The surface this nanobody covers is a stretch of β-strands and adjoining loops, plus a little helix, on a DUF4258 domain-containing protein from Nocardia. All structures and binding effects described here come from computer prediction, with no laboratory measurement behind them.

The target sequence: MGRGGDGPPGTKVGPAATDADREALIHELQQAGVKFDPDKLVRIGRNADGKIIFLEQGNPRAGLQHVLSHANDFANKGIPENEIADVVMKAVTQGERVGVSGRDRPIYQIMHNGTLIRVAVTVGSNGFIVGANPVS

The starting nanobody: EVQLVESGGGLVQAGGSLRLSCAASGFTVSSRFMYWYRQAPGKEREWVAAIDRGGNTAYADSVKGRFTISRDNSKNTVYLQMNSLKPEDTAVYYCNVRLVFRSGNSKEYWGQGTQVTVSS

Here is the predicted structure of the unmutated complex.
Amino acid sequence: MGRGGDGPPGTKVGPAATDADREALIHELQQAGVKFDPDKLVRIGRNADGKIIFLEQGNPRAGLQHVLSHANDFANKGIPENEIADVVMKAVTQGERVGVSGRDRPIYQIMHNGTLIRVAVTVGSNGFIVGANPVS
Amino acid sequence: EVQLVESGGGLVQAGGSLRLSCAASGFTVSSRFMYWYRQAPGKEREWVAAIDRGGNTAYADSVKGRFTISRDNSKNTVYLQMNSLKPEDTAVYYCNVRLVFRSGNSKEYWGQGTQVTVSS
Repeated sequence: MGRGGDGPPGTKVGPAATDADREALIHELQQAGVKFDPDKLVRIGRNADGKIIFLEQGNPRAGLQHVLSHANDFANKGIPENEIADVVMKAVTQGERVGVSGRDRPIYQIMHNGTLIRVAVTVGSNGFIVGANPVS
Repeated sequence: EVQLVESGGGLVQAGGSLRLSCAASGFTVSSRFMYWYRQAPGKEREWVAAIDRGGNTAYADSVKGRFTISRDNSKNTVYLQMNSLKPEDTAVYYCNVRLVFRSGNSKEYWGQGTQVTVSS
């Protein structure tokens, strides 16, 4: 019987829920030698495989700034801009893998505001969220 | 072997209630998203309700406020409580799960369904 959330800080599946969880995940990421800027970190979490996934503010081609280039697409699915980062993190950490968009973009299904939403998310090998867009 | 067995369907008058059960074997219901779908004669199968691994729930608009999905992990069973039933709810109700294997492949499993008939 696998129940998430029962382990020490930093071992829970899902987006970091407390400052302690966040700091533990940051520490683990730094110990693994992953390059990132803690001051620009928007969200961090752990997926079902135990991998740390994180979203930085980024730039036009990667990270939150790139994800927000799809803000109109998210809004058309009922996801306002201020919820996009949380939706993307929930998708890659707690979502159900339901398919692939294009050649190799995983599609995750999540529950958001009482309904099902699908999001394609590209994650780099180091756990960095490159991009995300809603899909049908 | 993965199996899903639905039960609890039947004939009920409009305004009535039924509770459907989906007994699962071959996997643990709390470790997966679990779904209810339904299919009325001559119509496409449609999603009704879902419960995620954390126990959060989602519903189709047509059933919100009337149907409740839940689970009992000790019995490895998922339920659909259907209240304020309408003739439009008449359908075969199916339990569904998607399992992802270590190979990365996934497979959907469906029960045989249980008939719900709502008379006016």

Residues are numbered sequentially along each chain, without an antibody numbering scheme. Each trial changes the binder and is compared with the baseline, the best design so far, which begins as the starting nanobody.

Trial 1 makes the changes Phe33→Ile, Asn56→Gln and Arg98→Val. In CDR1, Phe33 rests on the target's Gly95 and Glu96. Asn56 in CDR2 grazes its Met111, and Arg98 in CDR3 lies against its Glu96 and Val98. Predicted binding trails the baseline by a wide margin. The model cannot place the variant with confidence, perhaps because two shorter side chains leave the target's Glu96 poorly covered.

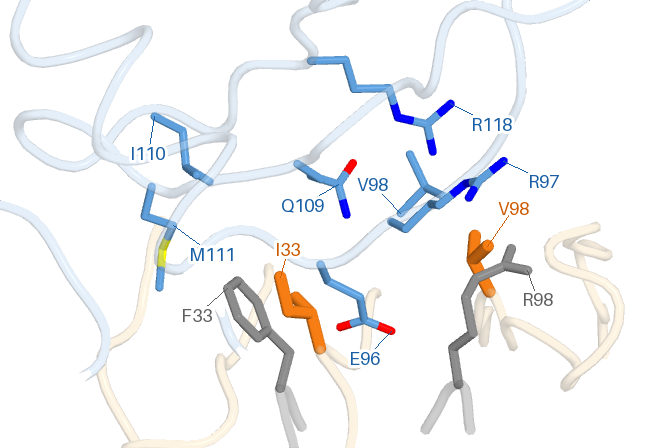
Phe33→Ile and Arg98→Val near the target's Glu96 and Val98, with old side chains in gray, new ones in orange and target residues in blue. These views use one predicted model apiece and draw its polar contacts as dashes; the text follows the consensus of the predictions, so the two can differ.

Trial 2 pairs Ala58→Glu with Arg98→Ile. Ala58, in CDR2, sits against the target's Met111, Gly114 and Thr115. After these changes, the binder is predicted to bind more loosely. Glu58 touches Met111 and hydrogen-bonds to the Gly114 backbone, while Ile98 keeps the target's Val98 but gives up Glu96. The whole binder shifts. CDR3 gains contacts, including a salt bridge from Glu108 to the target's Arg118, but Arg53 and Tyr59 lose hydrogen bonds to the target's backbone at Gln94 and Gly114, apparently a poor trade.

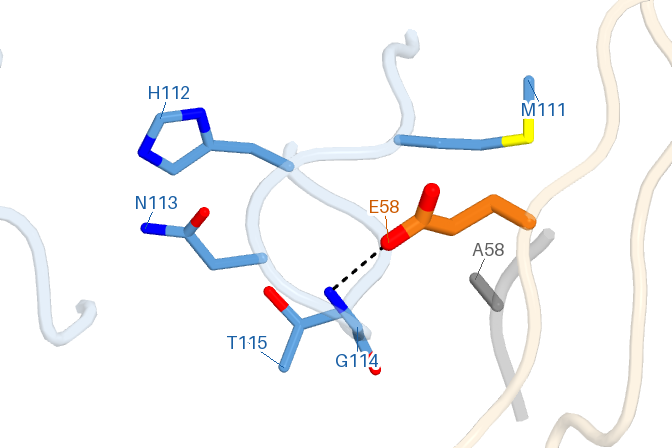
Ala58→Glu beside the target's Met111, Gly114 and Thr115.

Trial 3 combines Tyr35→Trp and Ala58→Lys. Tyr35, in CDR1, hydrogen-bonds to the target's Glu96 and Gln109, and Ala58 sits by its Met111. Due to these changes, the predicted interaction is badly undermined, and no reliable pose emerges. Tryptophan is bulkier and lacks tyrosine's hydroxyl, while lysine brings a charge to a largely nonpolar contact. Either could be responsible.

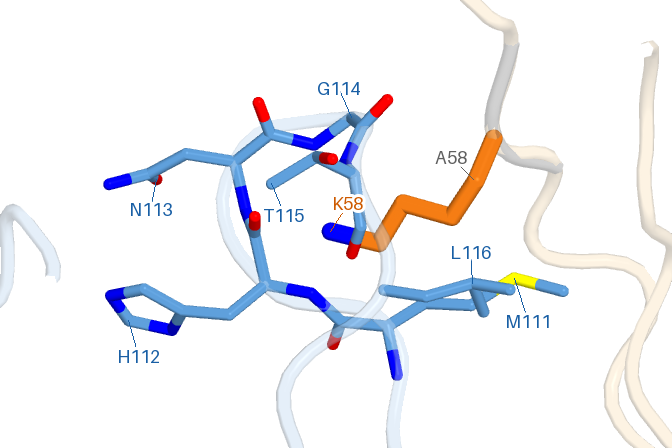
Ala58→Lys, overlaid on the baseline pose, near the target's Met111, Gly114 and Leu116.

Trial 4 tries Ala50→Ile and Ile51→Met in CDR2. Both original residues brush the target's Met111, and Ala50 also just reaches its Leu116. There is reason to expect that the pair makes binding much weaker. The binder's position becomes uncertain. Such light contacts explain little, though isoleucine may be too large for position 50.

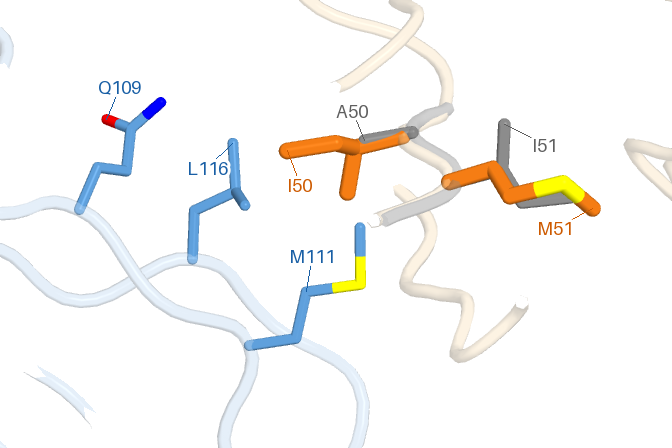
Ala50→Ile and Ile51→Met, overlaid on the baseline pose, with the target's Gln109, Met111 and Leu116.

Trial 5 brings Asp52→Arg and Arg53→Tyr, also in CDR2. Asp52 leans on the target's Met111, and Arg53 hydrogen-bonds to the backbone of its Gln94 and Gly95. The variant's computed binding falls far short of the baseline, with no dependable pose. Arginine's tip is well suited to donating hydrogen bonds to backbone oxygens, so losing it at 53 may matter, as may the longer, oppositely charged side chain at 52.

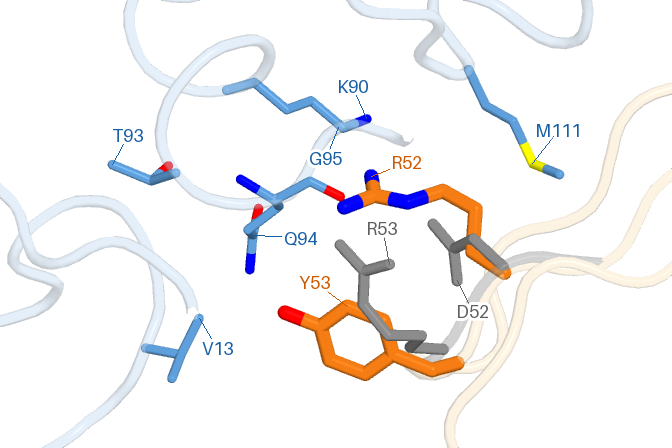
Asp52→Arg and Arg53→Tyr, overlaid on the baseline pose, near the target's Gln94, Gly95 and Met111.

Trial 6 makes Phe33→Leu and Arg98→Lys, at two positions that both touch the target's Glu96. With these changes, the binder is expected to bind far more loosely, and the model finds no convincing placement. Leucine stays hydrophobic and lysine stays positive, so chemical class alone seems insufficient. Both replacements lose a flat group that can lie against a surface.

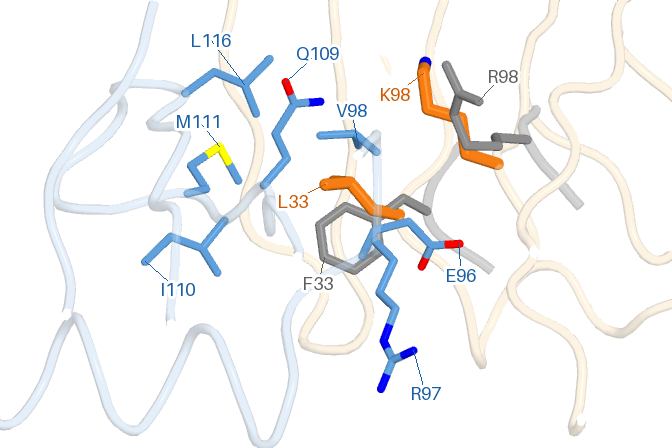
Phe33→Leu and Arg98→Lys around the target's Glu96, Val98 and Gln109.

Trial 7 tests Phe33→Tyr with Tyr59→Arg. Phe33 covers the target's Gly95 and Glu96, while Tyr59 in CDR2 forms a backbone-to-backbone hydrogen bond with its Gly114. The modelled interaction is undermined. Arg59 keeps that bond, which needs no particular side chain. Tyr33 stays on Glu96 and hydrogen-bonds to the Gln94 backbone, but no longer lies on Gly95. That lost contact might outweigh the new bond, although Arg59 could share the blame.

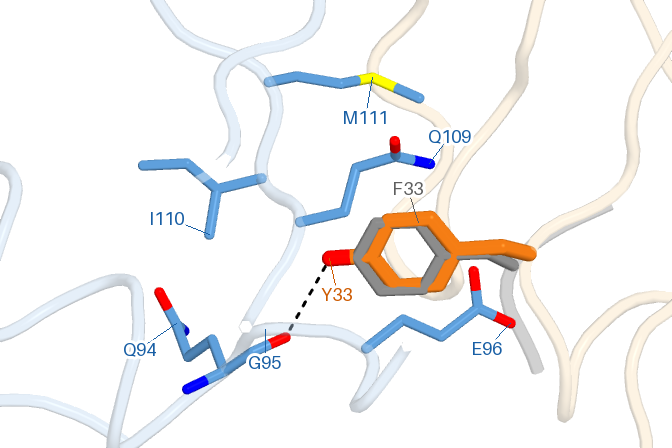
Phe33→Tyr beside the target's Gln94, Gly95 and Glu96.

Trial 8 combines Phe33→Val, Tyr35→Met and Arg53→Val. Between them, the original residues engage the target's Gln94, Gly95, Glu96 and Gln109. We can expect much weaker binding, and the pose is unresolved. Neither methionine nor valine can donate the side-chain hydrogen bonds of Tyr35 and Arg53, and valine covers less surface than a ring, so several supports probably go at once.

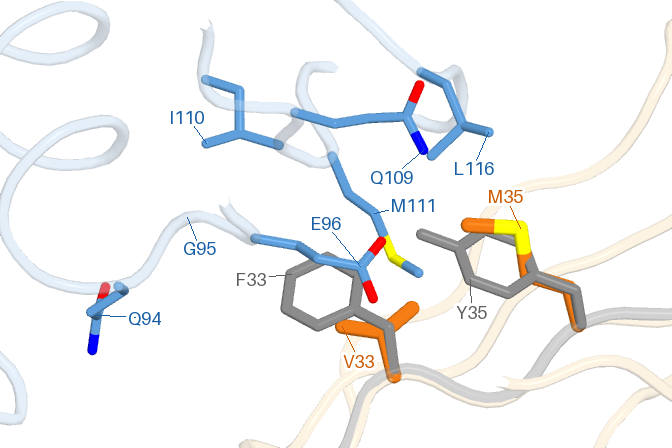
Phe33→Val and Tyr35→Met, overlaid on the baseline pose, near the target's Gly95, Glu96 and Gln109.

Trial 9 introduces Phe33→Asn and Val100→Asp. The first replaces the ring over the target's Gly95 and Glu96, and the second a CDR3 residue that only skims its Arg97. Predicted binding lags far behind the baseline, without a trustworthy pose. Aspartate near an arginine looks attractive on paper, but any benefit may be swamped by the loss of nonpolar surface at both positions.

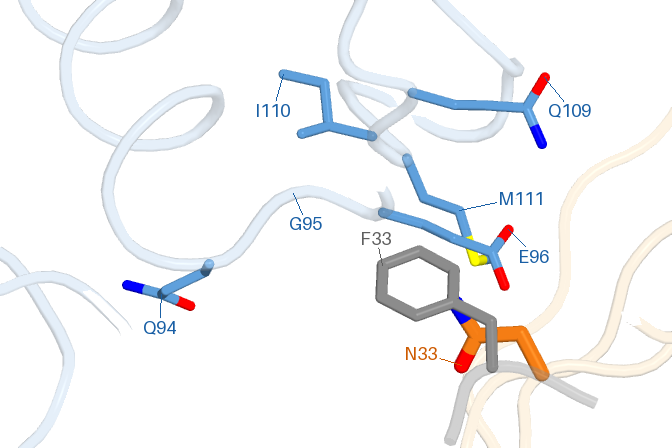
Phe33→Asn near the target's Gly95, Glu96 and Gln109.

Trial 10 rewrites part of CDR2 with Thr57→Val, Ala58→Leu and Tyr59→Leu. Thr57 lightly touches the target's Met111 and Gly114, Ala58 sits against both, and Tyr59 bonds to Gly114 through its backbone. Afterwards, the binder is predicted to hold much more loosely, and the model cannot settle on a placement. Changing three neighbors may disturb the local backbone, but the contacts point to no single cause.

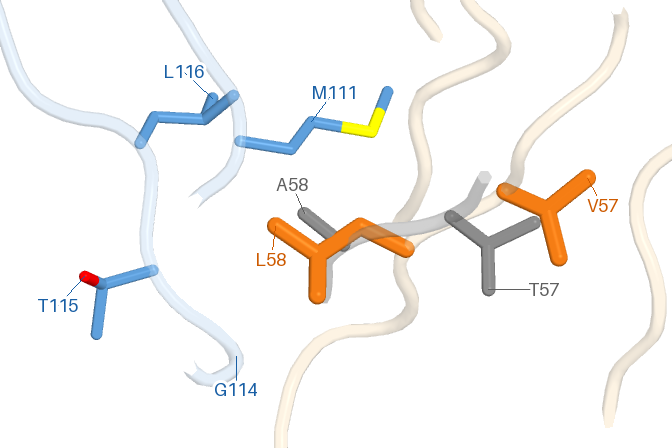
Thr57→Val and Ala58→Leu with the target's Met111, Gly114, Thr115 and Leu116.

Trial 11 makes Phe33→Trp, Tyr35→Glu and Arg98→Asp. All three original residues contact the target's Glu96. The predicted interaction is severely undermined, leaving no credible pose. Two new acids close to a glutamate suggest charge repulsion, and whether tryptophan could fit at 33 is impossible to tell in this company.

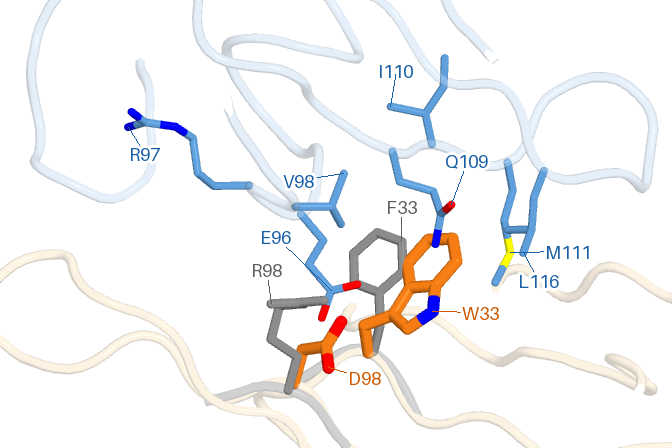
Phe33→Trp and Arg98→Asp, overlaid on the baseline pose, near the target's Glu96 and Val98.

Trial 12 tries Phe33→His, Ala58→Thr and Tyr59→Trp, touching both the contact with the target's Gly95 and Glu96 and the one around its Gly114. There is reason to expect far weaker binding, and the binder's placement is in doubt. Histidine's smaller, more polar ring may be a poor substitute for phenylalanine, though the CDR2 changes cloud that reading.

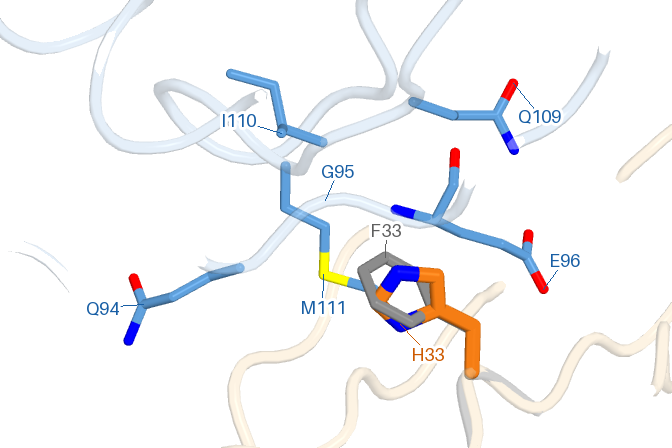
Phe33→His, overlaid on the baseline pose, near the target's Gly95, Glu96 and Gln109.

Trial 13 pairs Asp52→Arg with Ala58→Trp, at two positions that press on the target's Met111. Computed binding is far below the baseline, with no firm pose. Both replacements are much larger and may crowd the methionine. Arg52 has now appeared in two poor variants, though never alone.

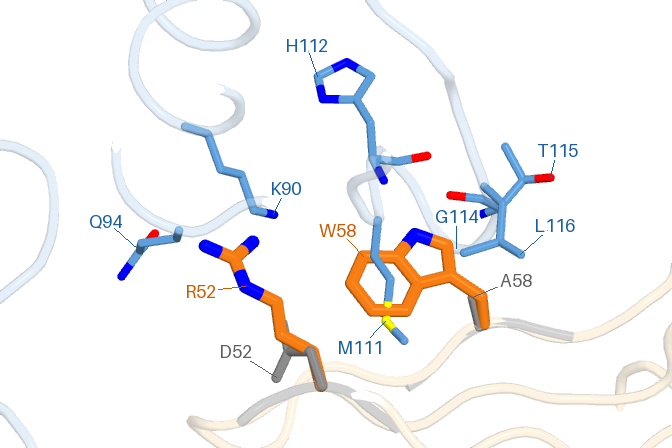
Asp52→Arg and Ala58→Trp, overlaid on the baseline pose, around the target's Met111 and Gly114.

Trial 14 makes Gly104→Asn and Ser106→Val in CDR3, where neither original residue has a steady contact with the target. After these changes, the binder is predicted to bind much tighter. Val106 rests against the target's Arg97, and Asn104 just reaches it. The binder's Arg98 gains a salt bridge to the target's Glu96, though it also comes near the like-charged Arg118. Valine suits the nonpolar stem of an arginine, and replacing glycine may steady the loop. Both changes go into the new baseline.

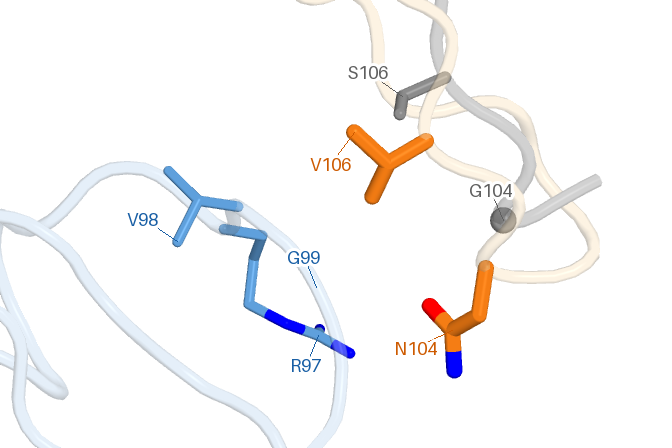
Gly104→Asn and Ser106→Val beside the target's Arg97, Val98 and Gly99.

Trial 15 combines Ala58→Leu and Arg98→Tyr. Ala58 touches the target's Met111, Gly114 and Thr115, while Arg98 lies on its Val98, bridges to Glu96 and sits close to Arg118. Due to the pair, the predicted interaction is reinforced. Leu58 keeps alanine's contacts and extends to the target's Leu116. Tyr98 stays on Val98 and hydrogen-bonds to Arg118, plausibly replacing a repulsion with an attraction. The target's Glu96 changes partners, losing Tyr35 and position 98 but gaining contact with Arg32, a hydrogen bond from the Phe33 backbone and a salt bridge with Arg53.

Both changes are carried forward. Leu58 was also part of trial 10, so that result may have reflected the accompanying changes or the earlier CDR3.

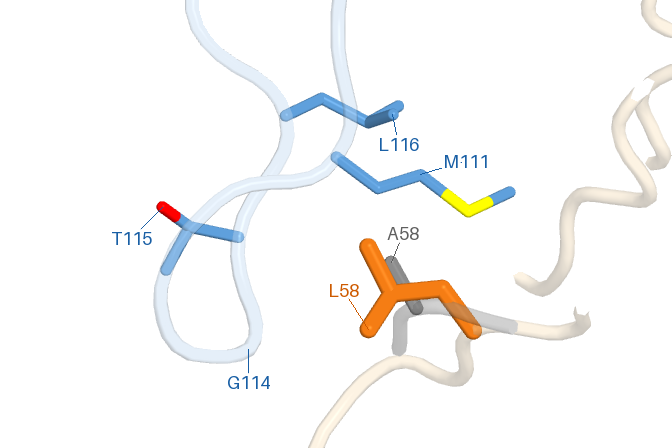
Ala58→Leu with the target's Met111, Gly114, Thr115 and Leu116.

Trial 16 brings Arg32→Lys, Ala50→Thr and Ile51→Val. Arg32, in CDR1, lies against the target's Glu96, and the other two graze its Met111. There is reason to expect that the trio makes binding stronger. Lys32 forms a salt bridge with Glu96 and Thr50 settles against Met111, while Val51 remains peripheral. The binder's Ser103 gains a backbone hydrogen bond to the target's Arg97, and Tyr35 loses a contact with its Leu116. The salt bridge and the modest extra bulk at 50 are both plausible contributors, and all three changes join the baseline.

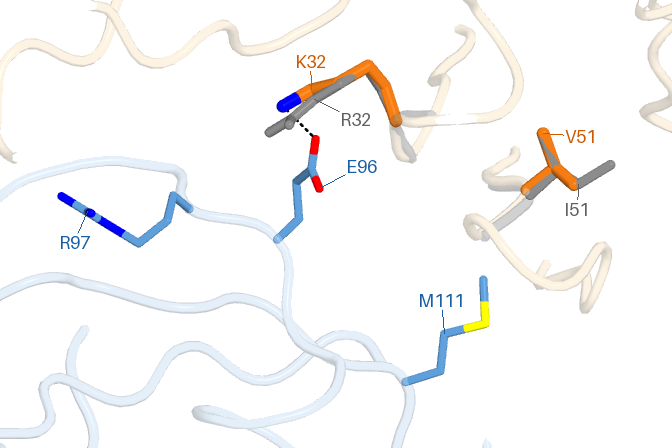
Arg32→Lys and Ile51→Val with the target's Glu96, Arg97 and Met111.

Trial 17 tests Phe33→Thr and Asn56→Ile. Phe33 covers the target's Gly95 and Glu96 and now bonds to the latter through its backbone, while Asn56 only brushes its Met111. Predicted binding trails the baseline badly, and the pose becomes unreliable. Threonine could in principle keep the backbone bond, so the missing ring is the likelier problem, although Ile56 cannot be excluded.

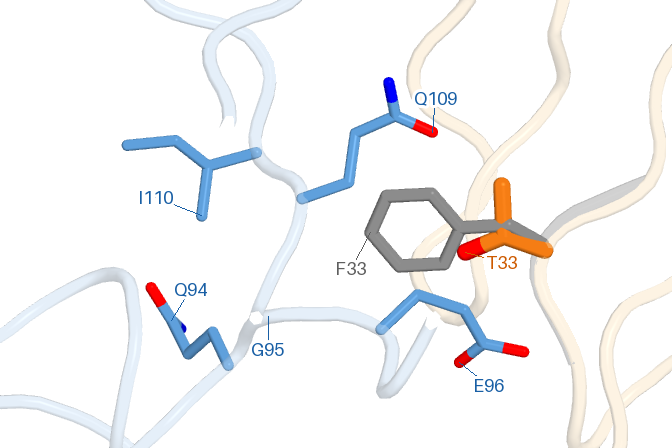
Phe33→Thr, overlaid on the baseline pose, near the target's Gln94, Gly95 and Glu96.

Trial 18 makes Lys32→Asn and Asn104→Gly. Lys32 holds the salt bridge to the target's Glu96, and in this baseline the binder's Asn104 hydrogen-bonds to the target's Arg97 and touches its Asp104. After these changes, the binder is expected to bind far more loosely, with no secure placement. Removing the charge at 32 and the side chain at 104 probably loosens both CDR1 and CDR3, in unknown shares.

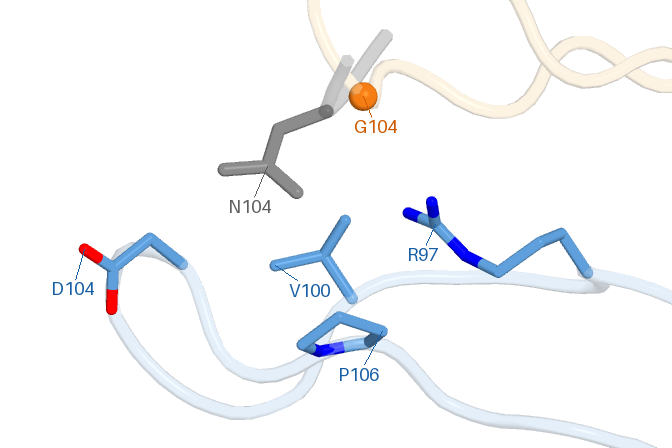
Asn104→Gly, overlaid on the baseline pose, near the target's Arg97, Val100, Asp104 and Pro106.

The best design overall is the one from trial 16, carrying Arg32→Lys, Ala50→Thr, Ile51→Val, Ala58→Leu, Arg98→Tyr, Gly104→Asn and Ser106→Val. Its interface is modelled with confidence, and its predicted binding is far better than that of the starting nanobody.

Its sequence: EVQLVESGGGLVQAGGSLRLSCAASGFTVSSKFMYWYRQAPGKEREWVATVDRGGNTLYADSVKGRFTISRDNSKNTVYLQMNSLKPEDTAVYYCNVYLVFRSNNVKEYWGQGTQVTVSS

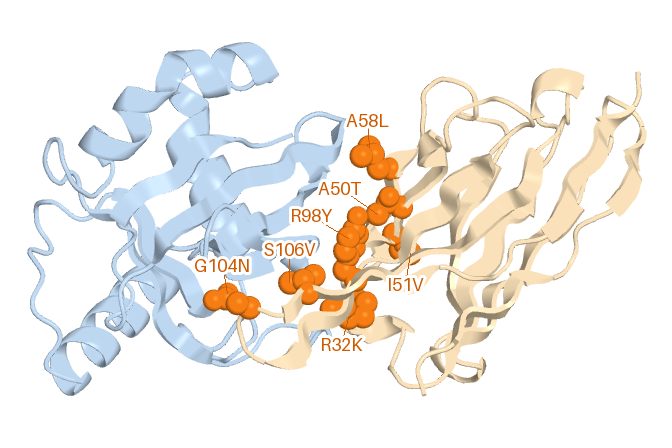
The final complex, with the target in pale blue, the binder in pale orange and side chains that differ from the start as orange spheres.

The predictions favor a binder that grips the target's strand from Glu96 to Val98 and covers the patch around Met111 and Leu116. Near the target's Glu96, they favor positive side chains at binder positions 32 and 53, with Arg53 also bonding to the Gln94 and Gly95 backbone. Phenylalanine at 33 lies over Gly95 and Glu96, and tyrosine at 35 bonds to the target's Gln109. In CDR3, they favor valines at 100 and 106 and a hydrogen-bonding asparagine at 104 against the target's Arg97, plus a neutral tyrosine at 98 between its Val98 and Arg118. The Met111 and Leu116 patch takes the framework's Trp47, compact Thr50 and Asp52, and a hydrophobic leucine at 58.

The predictions argue against acids facing the target's Glu96, arginine at binder position 52, charged or very bulky residues at 58, and replacing Phe33, since every variant without it fared worse. Because the changes always came in groups, each of these preferences is an inference from the combinations tried.